Side-chain replacements in a minibinder directed at Rpo4

The target was DNA-directed RNA polymerase subunit Rpo4 from a Thermoprotei archaeon: MSKVVKQKNLTLAEVVEILEEIRKKRELTSIETYTFDYAKKFSKTNAENARKAVEELVKLGLPDNIAVQLVNIMPEDEDEIRALLAPYMRALTSNQIKGILEILGKYKAEPEG

The starting design was a 93-residue minibinder: MSEYEKLKEQAKELREKMFKIYKEKGFEVDEEELKSVVDQVVDALEELGIKDPAKFLKIVARIIIMIVMQKENEKQNKLVNKLKKKYGLDDNN

Predicted structure:
Amino acid sequence: MSKVVKQKNLTLAEVVEILEEIRKKRELTSIETYTFDYAKKFSKTNAENARKAVEELVKLGLPDNIAVQLVNIMPEDEDEIRALLAPYMRALTSNQIKGILEILGKYKAEPEG
Amino acid sequence: MSEYEKLKEQAKELREKMFKIYKEKGFEVDEEELKSVVDQVVDALEELGIKDPAKFLKIVARIIIMIVMQKENEKQNKLVNKLKKKYGLDDNN
């Protein structure tokens, strides 16, 4: 089974997930510990929610790298989204802006147990 | 002169302060790239009619964080993708 490894941008939450898996097997190096601590400190959701949010944003028409950044940042209103995306995206429709906000709101809060 | 010229000056000061902080913390930040992106966001905020200084500067701070996180995520992705490959964790988990 020959598979090309996809070099997709990982959200901060996914970085945490992967380093937690590795940390179960061995101690993290200094660089890995720094990376883990940074990603854990700034992540605003869990890996499952982050993965679902990115997937939905990409289906909405966003490039993968932009979707990952939005999930890491979690902007809170349409003005914020429009301003943040201005350097990177030009032809966002009102439907896309509303969809972005809806998706991010859906995955921002952790589910109650 | 205009209230936006005041806001743009405040955004410039915030950008310079945050650039210094992130650079001191070891983040890879290109000052010219940061200035260019922040200028585009500031122009967008003016076009959107955002006049509240707190909201204006919050969004400026967020774009700076977004750029810094993008650069850091690229570094982290490189490291972590190598680890995924080494430990057979790639693709589905």
């Amino acid at each position: 089974m020959s598979k090309v490894v996809k070099q997709k941008n990982l959200t901060l939450a996914e970085v945490v997930e992967i380093l937690e898996e590795i940390r179960k097997k061995r101690e993290l190096t200094s660089i890995e510990t720094y990376t883990f601590d940074y990603a854990k400190k700034f992540s605003k959701t869990n890996a499952e929610n982050a993965r679902k949010a990115v997937e939905e944003l990409v289906k909405l028409g966003l490039p993968d790298n932009i979707a990952v950044q939005l999930v890491n940042i979690m902007p809170e209103d349409e003005d914020e989204i429009r301003a943040l995306l201005a350097p990177y995206m030009r032809a966002l429709t009102s439907n896309q802006i509303k969809g972005i906000l809806e998706i991010l709101g859906k995955y921002k809060a952790e589910p109650e147990g | 002169m205009s209230e936006y010229e005041k806001l743009k000056e405040q955004a410039k000061e915030l950008r310079e302060k945050m650039f210094k902080i992130y650079k001191e913390k070891g983040f890879e930040v290109d000052e010219e790239e940061l200035k260019s992106v922040v200028d585009q966001v500031v122009d967008a905020l003016e076009e959107l009619g955002i006049k509240d200084p707190a909201k204006f500067l919050k969004i400026v701070a967020r774009i700076i964080i977004m750029i810094v996180m993008q650069k850091e995520n690229e570094k982290q992705n490189k490291l972590v993708n190598k680890l995924k490959k080494k430990y057979g964790l790639d693709d589905n988990n």

The site was largely helical. At one end, the binder's second and third helices met the target's acidic E76, D77, D79 and E80 and its nonpolar I73, A83, L84 and P87. The third helix continued past target Y38 and T35 to a hydrophobic patch formed by L10, I18, L19 and I22. All structures and binding effects described here were computed, not measured. Each variant was built on, and compared with, the best design so far, called the incumbent.

The first variant carried V37K, replacing a second-helix valine that rested against target P87. Predicted binding was essentially unchanged, and the starting design was kept. The lysine reached both P87 and Y88, presumably through its aliphatic stem, without evident benefit.

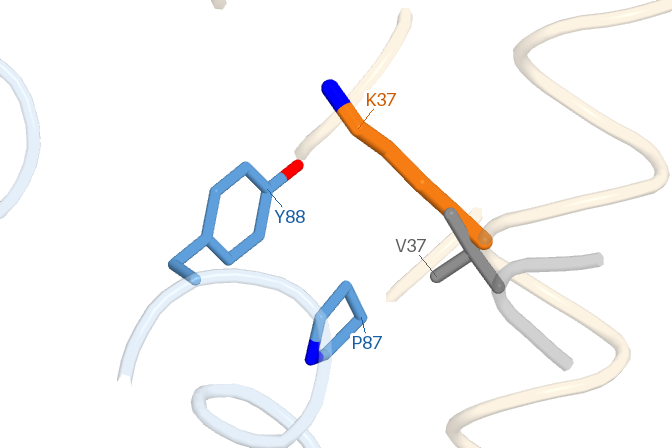
V37K beside target P87 and Y88, with the old side chain in gray, the new one in orange and target residues in blue. Only one of the repeated predictions is pictured each time, with dashes for its possible hydrogen bonds; the description keeps to bonds found in a majority of the models.

M66H replaced a third-helix methionine that touched target Q69, I73, L84 and Y88. The variant performed on a par with the incumbent in silico and was set aside. Histidine retained only I73, although a new hydrogen bond from binder N73 to target Y38 may have offset the loss.

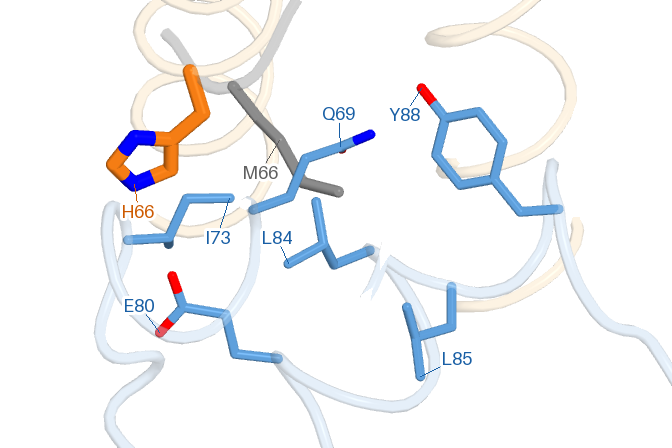
M66H among target Q69, I73, L84 and Y88.

R62Y removed a third-helix arginine that formed a salt bridge with target E80, lay against I73 and hydrogen-bonded to the backbone of I73 and M74. The replacement was predicted to weaken binding. Tyrosine packed against I73 and L84 but made none of the polar contacts, suggesting that nonpolar packing could not make up for leaving E80 without this partner.

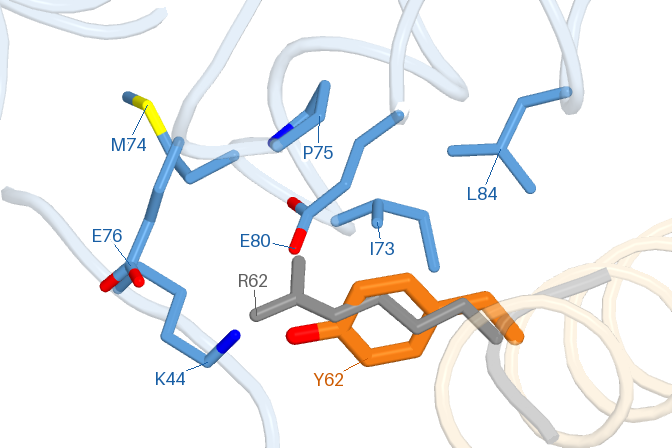
R62Y with target I73, M74, E80 and L84.

The next variant combined F27L, at a loop residue lying on target Y38, with M69A, at a third-helix residue touching target L12, N72 and I73. It underperformed in silico. The leucine only grazed Y34, and the alanine scarcely reached Y38 or target Q69. Both shorter side chains gave up packing, and either could have been responsible.

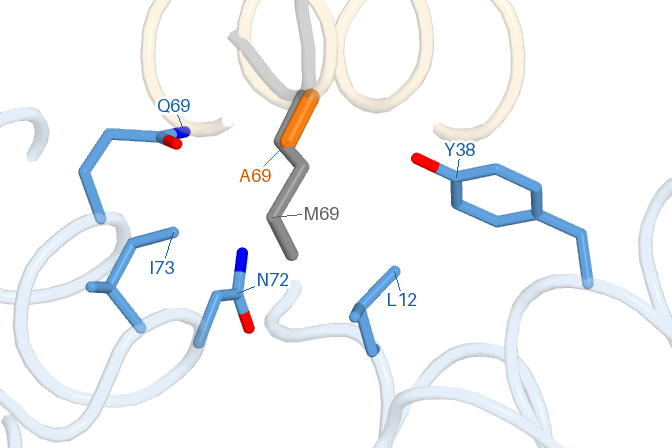
M69A near target L12, Y38, Q69, N72 and I73.

F27I altered the same neighbor of target Y38, while V80S replaced a third-helix valine seated on target L10, I18 and L19. Together they were predicted to impair binding. Isoleucine shifted to Y34, and serine made only marginal contact with L10 and I18. A small hydroxyl side chain probably suited this hydrophobic patch poorly, though its effect was not isolated.

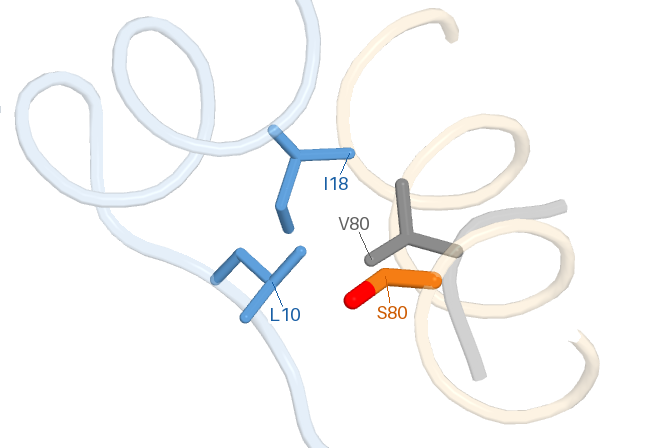
V80S beside target L10 and I18, with the old binder superimposed on the new pose.

K55H, at a third-helix lysine salt-bridged to target D77 and D79, was paired with R62Y, at the arginine that engaged target E80. The prediction was for diminished binding. Histidine hydrogen-bonded to D77 and E80, and tyrosine again lay on I73 and L84. Two positive charges had left an acidic surface, but because R62Y was unfavorable alone, the cost of K55H remained unclear.

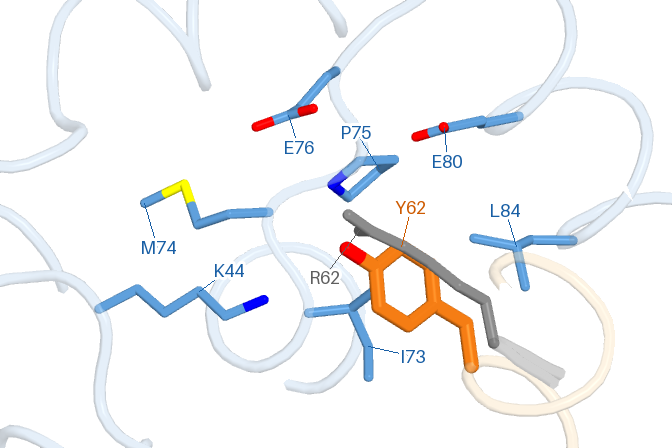
R62Y, in the variant also carrying K55H, with target I73, M74, E80 and L84.

L79W enlarged a third-helix leucine that touched only target E32. This variant outperformed the starting design in silico and became the incumbent. Tryptophan spanned L19, E32 and T35, and binder N81 gained contact with target L10, although binder R62 lost its hydrogen bond to the I73 backbone. The broad indole ring probably covered surface that leucine could not reach.

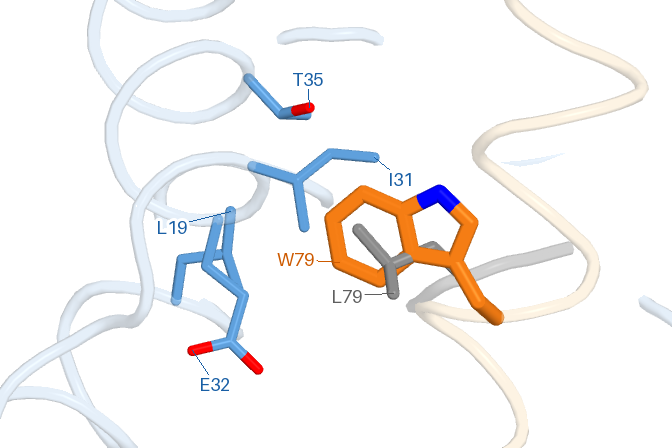
L79W against target L19, I31, E32 and T35.

V37K, at the valine on target P87, was then combined with M69Q, at a methionine that now touched target L12 and N72. The pair was predicted to strengthen binding, and both replacements were carried forward. Lysine again reached P87 and Y88, while glutamine exchanged the methionine's packing for a hydrogen bond to target Y38. The earlier neutrality of V37K pointed toward this bond as the source of the gain, but M69Q was never tested alone.

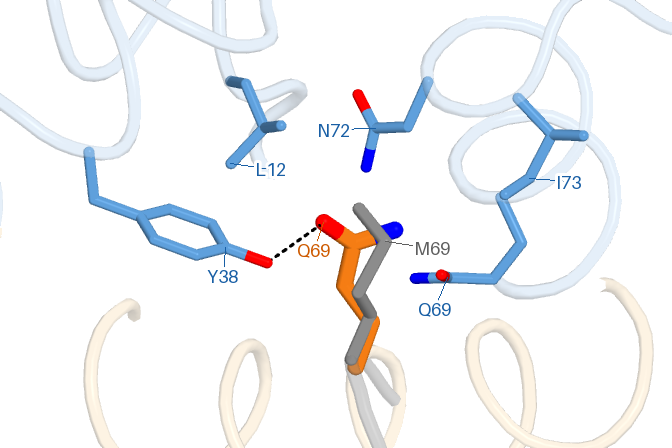
M69Q with target L12, Y38, Q69, N72 and I73.

R62K changed the arginine that packed on target I73 and paired with E80, and E72F changed a third-helix glutamate that by then had no stable target contact. Predicted binding improved, making this variant the incumbent. Lysine preserved the salt bridge and added contact with L84, phenylalanine settled against T35 and Y38, and binder V80 reached target V15. Extra packing with no loss of the charge pair was a plausible explanation, though the two contributions could not be separated.

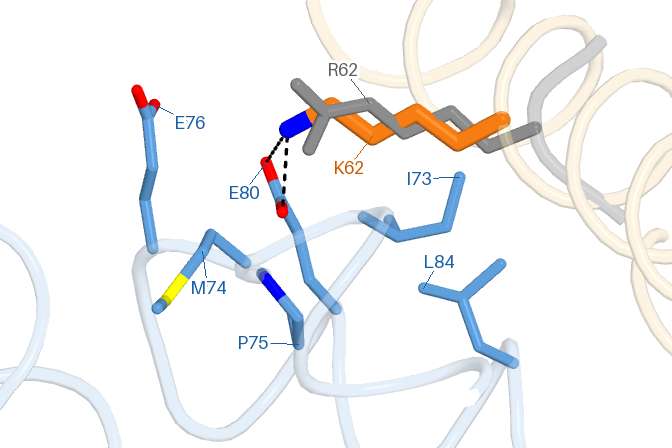
R62K beside target I73, E80 and L84.

A44K lengthened a second-helix alanine next to target A83, and V80L enlarged the valine on target L10, V15 and I18. The pair made no appreciable difference in silico and was not retained. Lysine extended across R82, A83 and A86, while leucine traded I18 for L19, apparently covering the patch about as well as valine had.

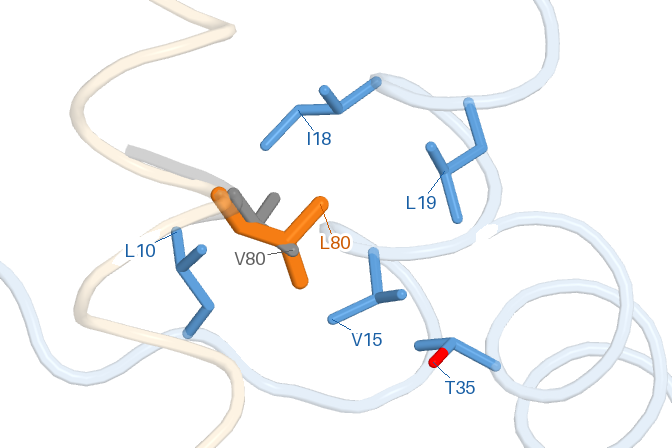
V80L among target L10, V15, I18 and L19.

L48A shortened a second-helix leucine lying on target R82. It came with N81L, at a third-helix asparagine that touched target L10 and hydrogen-bonded to the K8 backbone. Predicted binding held level, so the incumbent stood. Alanine lost contact with the target, and leucine gave up the hydrogen bond but packed on Q7 and L10. Either the lost contacts mattered little or the new packing balanced them.

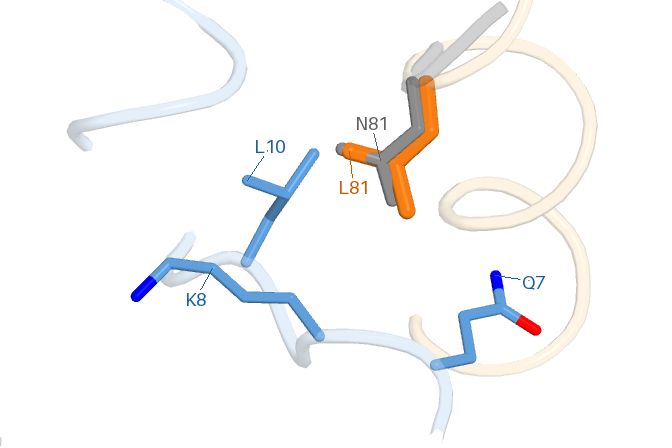
N81L beside target Q7, K8 and L10.

L48R, at the leucine on target R82, accompanied K62Q, at the lysine that paired with target E80 and touched I73 and L84. In silico, the variant matched the incumbent without displacing it. Arginine packed against R82 despite their like charges. Glutamine kept the I73 and L84 contacts and hydrogen-bonded to E80, which tyrosine had not done. Position 62 therefore seemed to need a polar link to E80 more than a formal charge.

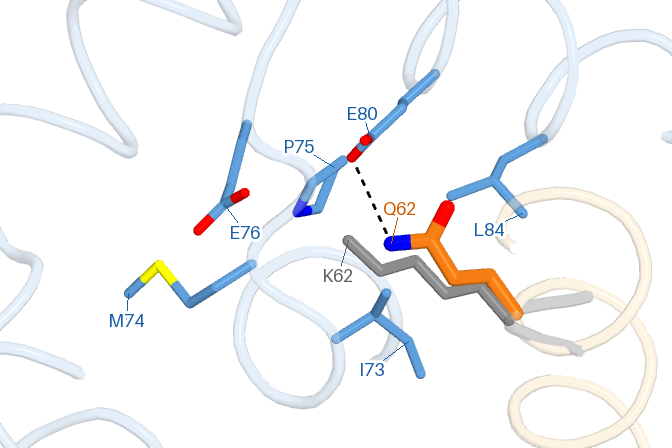
K62Q with target I73, E80 and L84.

F27M and L48M placed methionines at the residues touching target Y38 and R82, respectively. Little change in binding was predicted, and neither was adopted. Binder M27 only brushed Y34 and Y38, whereas M48 lay against D79 and R82. Close packing from position 27 thus appeared dispensable in this background.

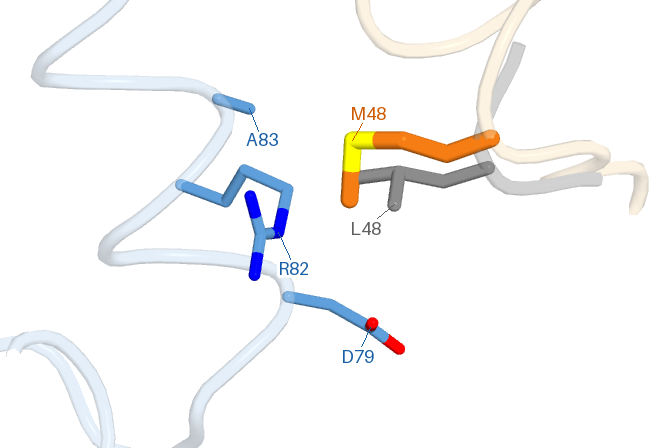
L48M near target D79, R82 and A83.

K58E reversed the charge of a third-helix lysine salt-bridged to target E76 and E80, and W79F shrank the tryptophan that now covered target L19, I31, E32 and T35. This combination was predicted to diminish binding. Glutamate made no lasting contact, as expected of an acid facing acids, and phenylalanine kept only E32 and T35. Lost charge pairing and reduced coverage could both have contributed.

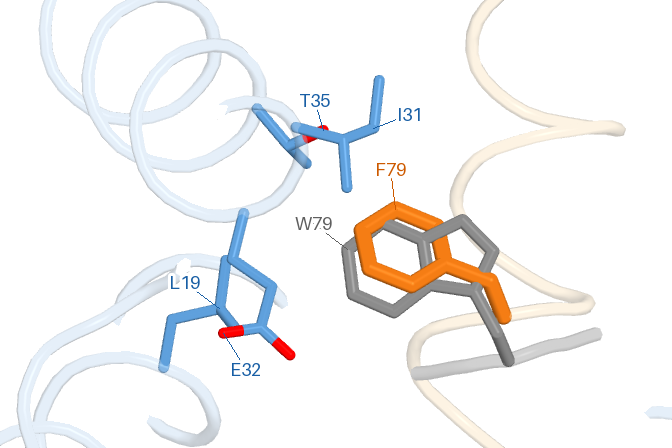
W79F against target L19, I31, E32 and T35.

Two loop residues were replaced next: I50F, at a contact with target D79, and L89T, at a leucine resting on target I18, E21 and I22. The variant underperformed the incumbent in silico. Phenylalanine still touched D79, but threonine had no persistent partner, and binder K55 lost its salt bridge to D79. Uncovering the edge of the hydrophobic patch and disturbing the acidic end were both possible causes.

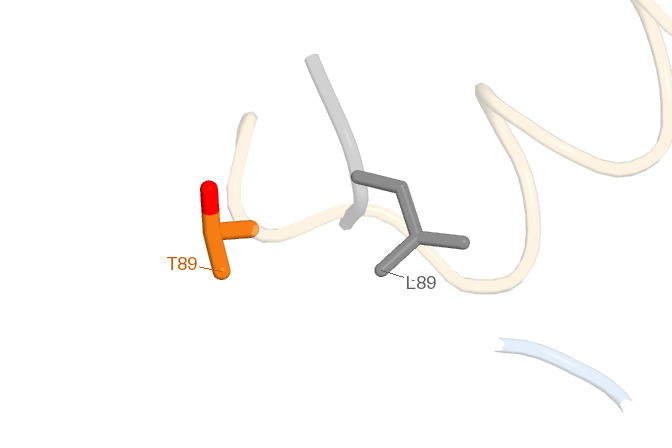
L89T with the old binder superimposed on the new pose, where no target residue is close enough to be drawn.

K37A trimmed the lysine on target P87 and Y88, while V80I extended the valine on target L10, V15 and I18. Binding was predicted to stay about the same, and the incumbent remained. Alanine touched only P87, and isoleucine kept all three of the valine's partners. This was consistent with a minor role for the Y88 contact and with a tolerance for branched aliphatic residues at position 80.

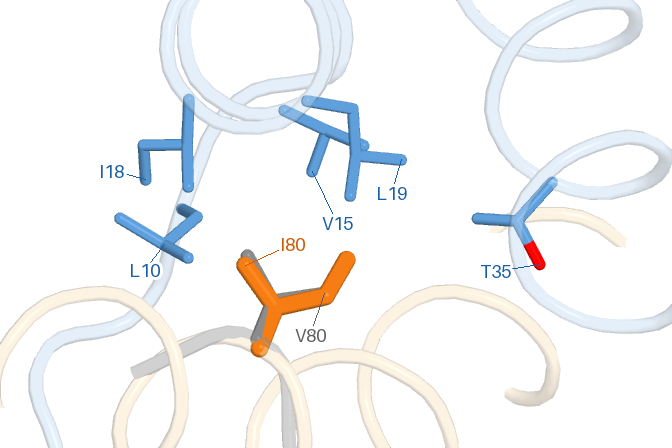
V80I among target L10, V15, I18 and L19.

I59H replaced a third-helix isoleucine packed against target E80 and L84. On its own, it was predicted to weaken binding. Histidine touched only E80, and nearby binder K55 and K58 lost their salt bridges to D77 and E80, respectively. The isoleucine's contact with L84 had also lapsed in several neutral variants, so the ring's disturbance of its neighbors seemed the likelier cause.

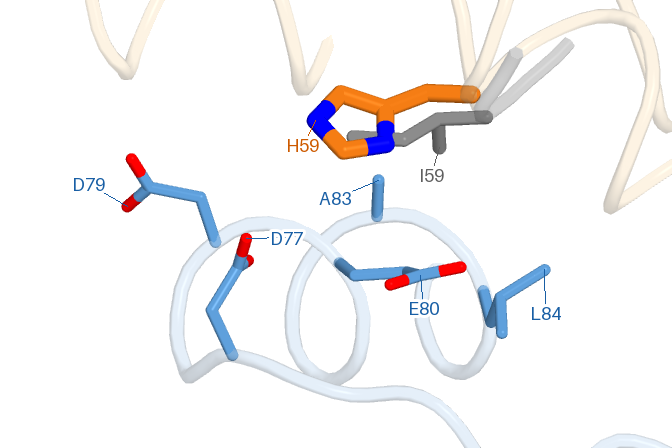
I59H with target D77, D79, E80, A83 and L84.

K37L, at the lysine on target P87 and Y88, was combined with I59W, at the same isoleucine on E80 and L84. Here the prediction was for severely impaired binding. Leucine kept only P87 and tryptophan only E80, while binder V41 and L45 lost target A83 and binder I50 lost D79. Since position 37 had tolerated valine, lysine and alanine, the bulky indole was the more likely cause, perhaps by wedging the second helix away from the target.

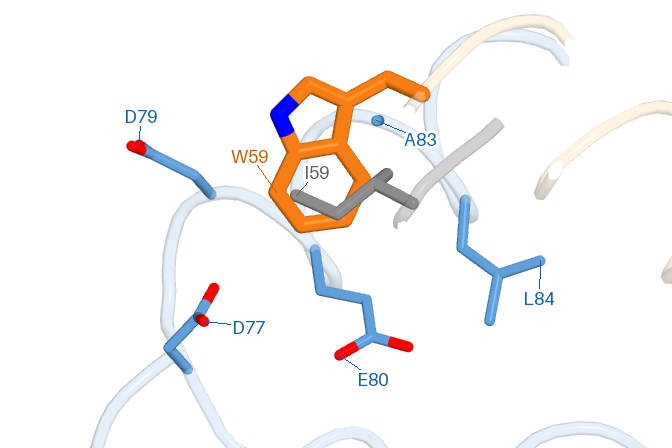
I59W with target D77, D79, E80, A83 and L84.

L48F, at the leucine on target R82, was paired with F72Q, at the phenylalanine on target T35 and Y38. The computed outcome was comparable to that of the incumbent, which was retained. Phenylalanine at 48 reached R82 and A83, while glutamine at 72 had no stable contact. Either one change compensated for the other or the ring at 72 contributed little.

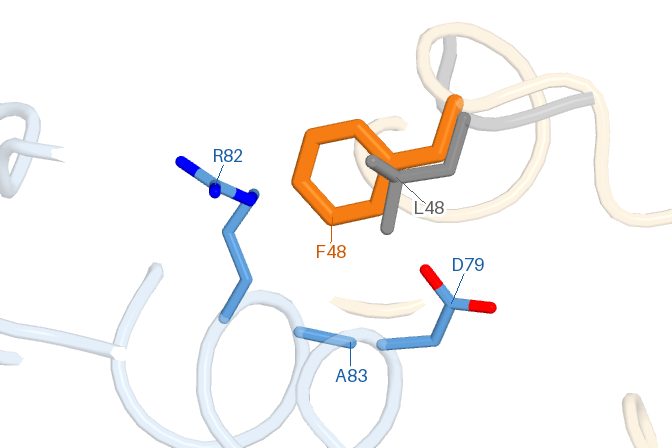
L48F beside target D79, R82 and A83.

The best design overall carried V37K, R62K, M69Q, E72F and L79W. It far outperformed the starting design in silico, and its interface was predicted with confidence. Its sequence was: MSEYEKLKEQAKELREKMFKIYKEKGFEVDEEELKSKVDQVVDALEELGIKDPAKFLKIVAKIIIMIVQQKFNEKQNKWVNKLKKKYGLDDNN

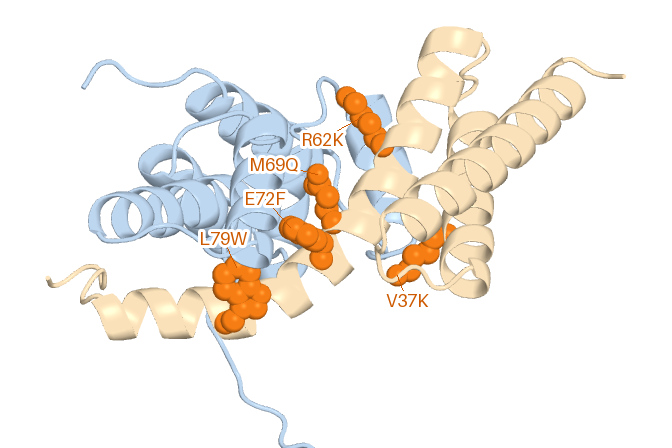
The final complex, with the target in pale blue, the binder in pale orange and the side chains that differ from the start as orange spheres.

Taken together, the predictions favored a binder that covered the target's hydrophobic patch while complementing its acidic end. The clearest gain came from tryptophan at binder position 79, spread over target L19, I31, E32 and T35. Beside it, valine, leucine or isoleucine at 80 suited target L10 and V15, and leucine at 89 covered I18 and I22. In the middle of the site, glutamine at 69 and phenylalanine at 72 engaged target Y38, although each arrived with another replacement.

At the acidic end, the favored design had lysines at binder positions 55 and 58 facing target E76, D77, D79 and E80, a compact aliphatic residue at 59, and lysine at 62, where arginine or glutamine could also engage E80. Positions 37 and 48 appeared permissive. The predictions argued most directly against a ring at 59 and tyrosine at 62. On the evidence of paired replacements only, they also disfavored an acid at 58, alanine at 69, a smaller ring at 79, and small polar residues at 80 or 89.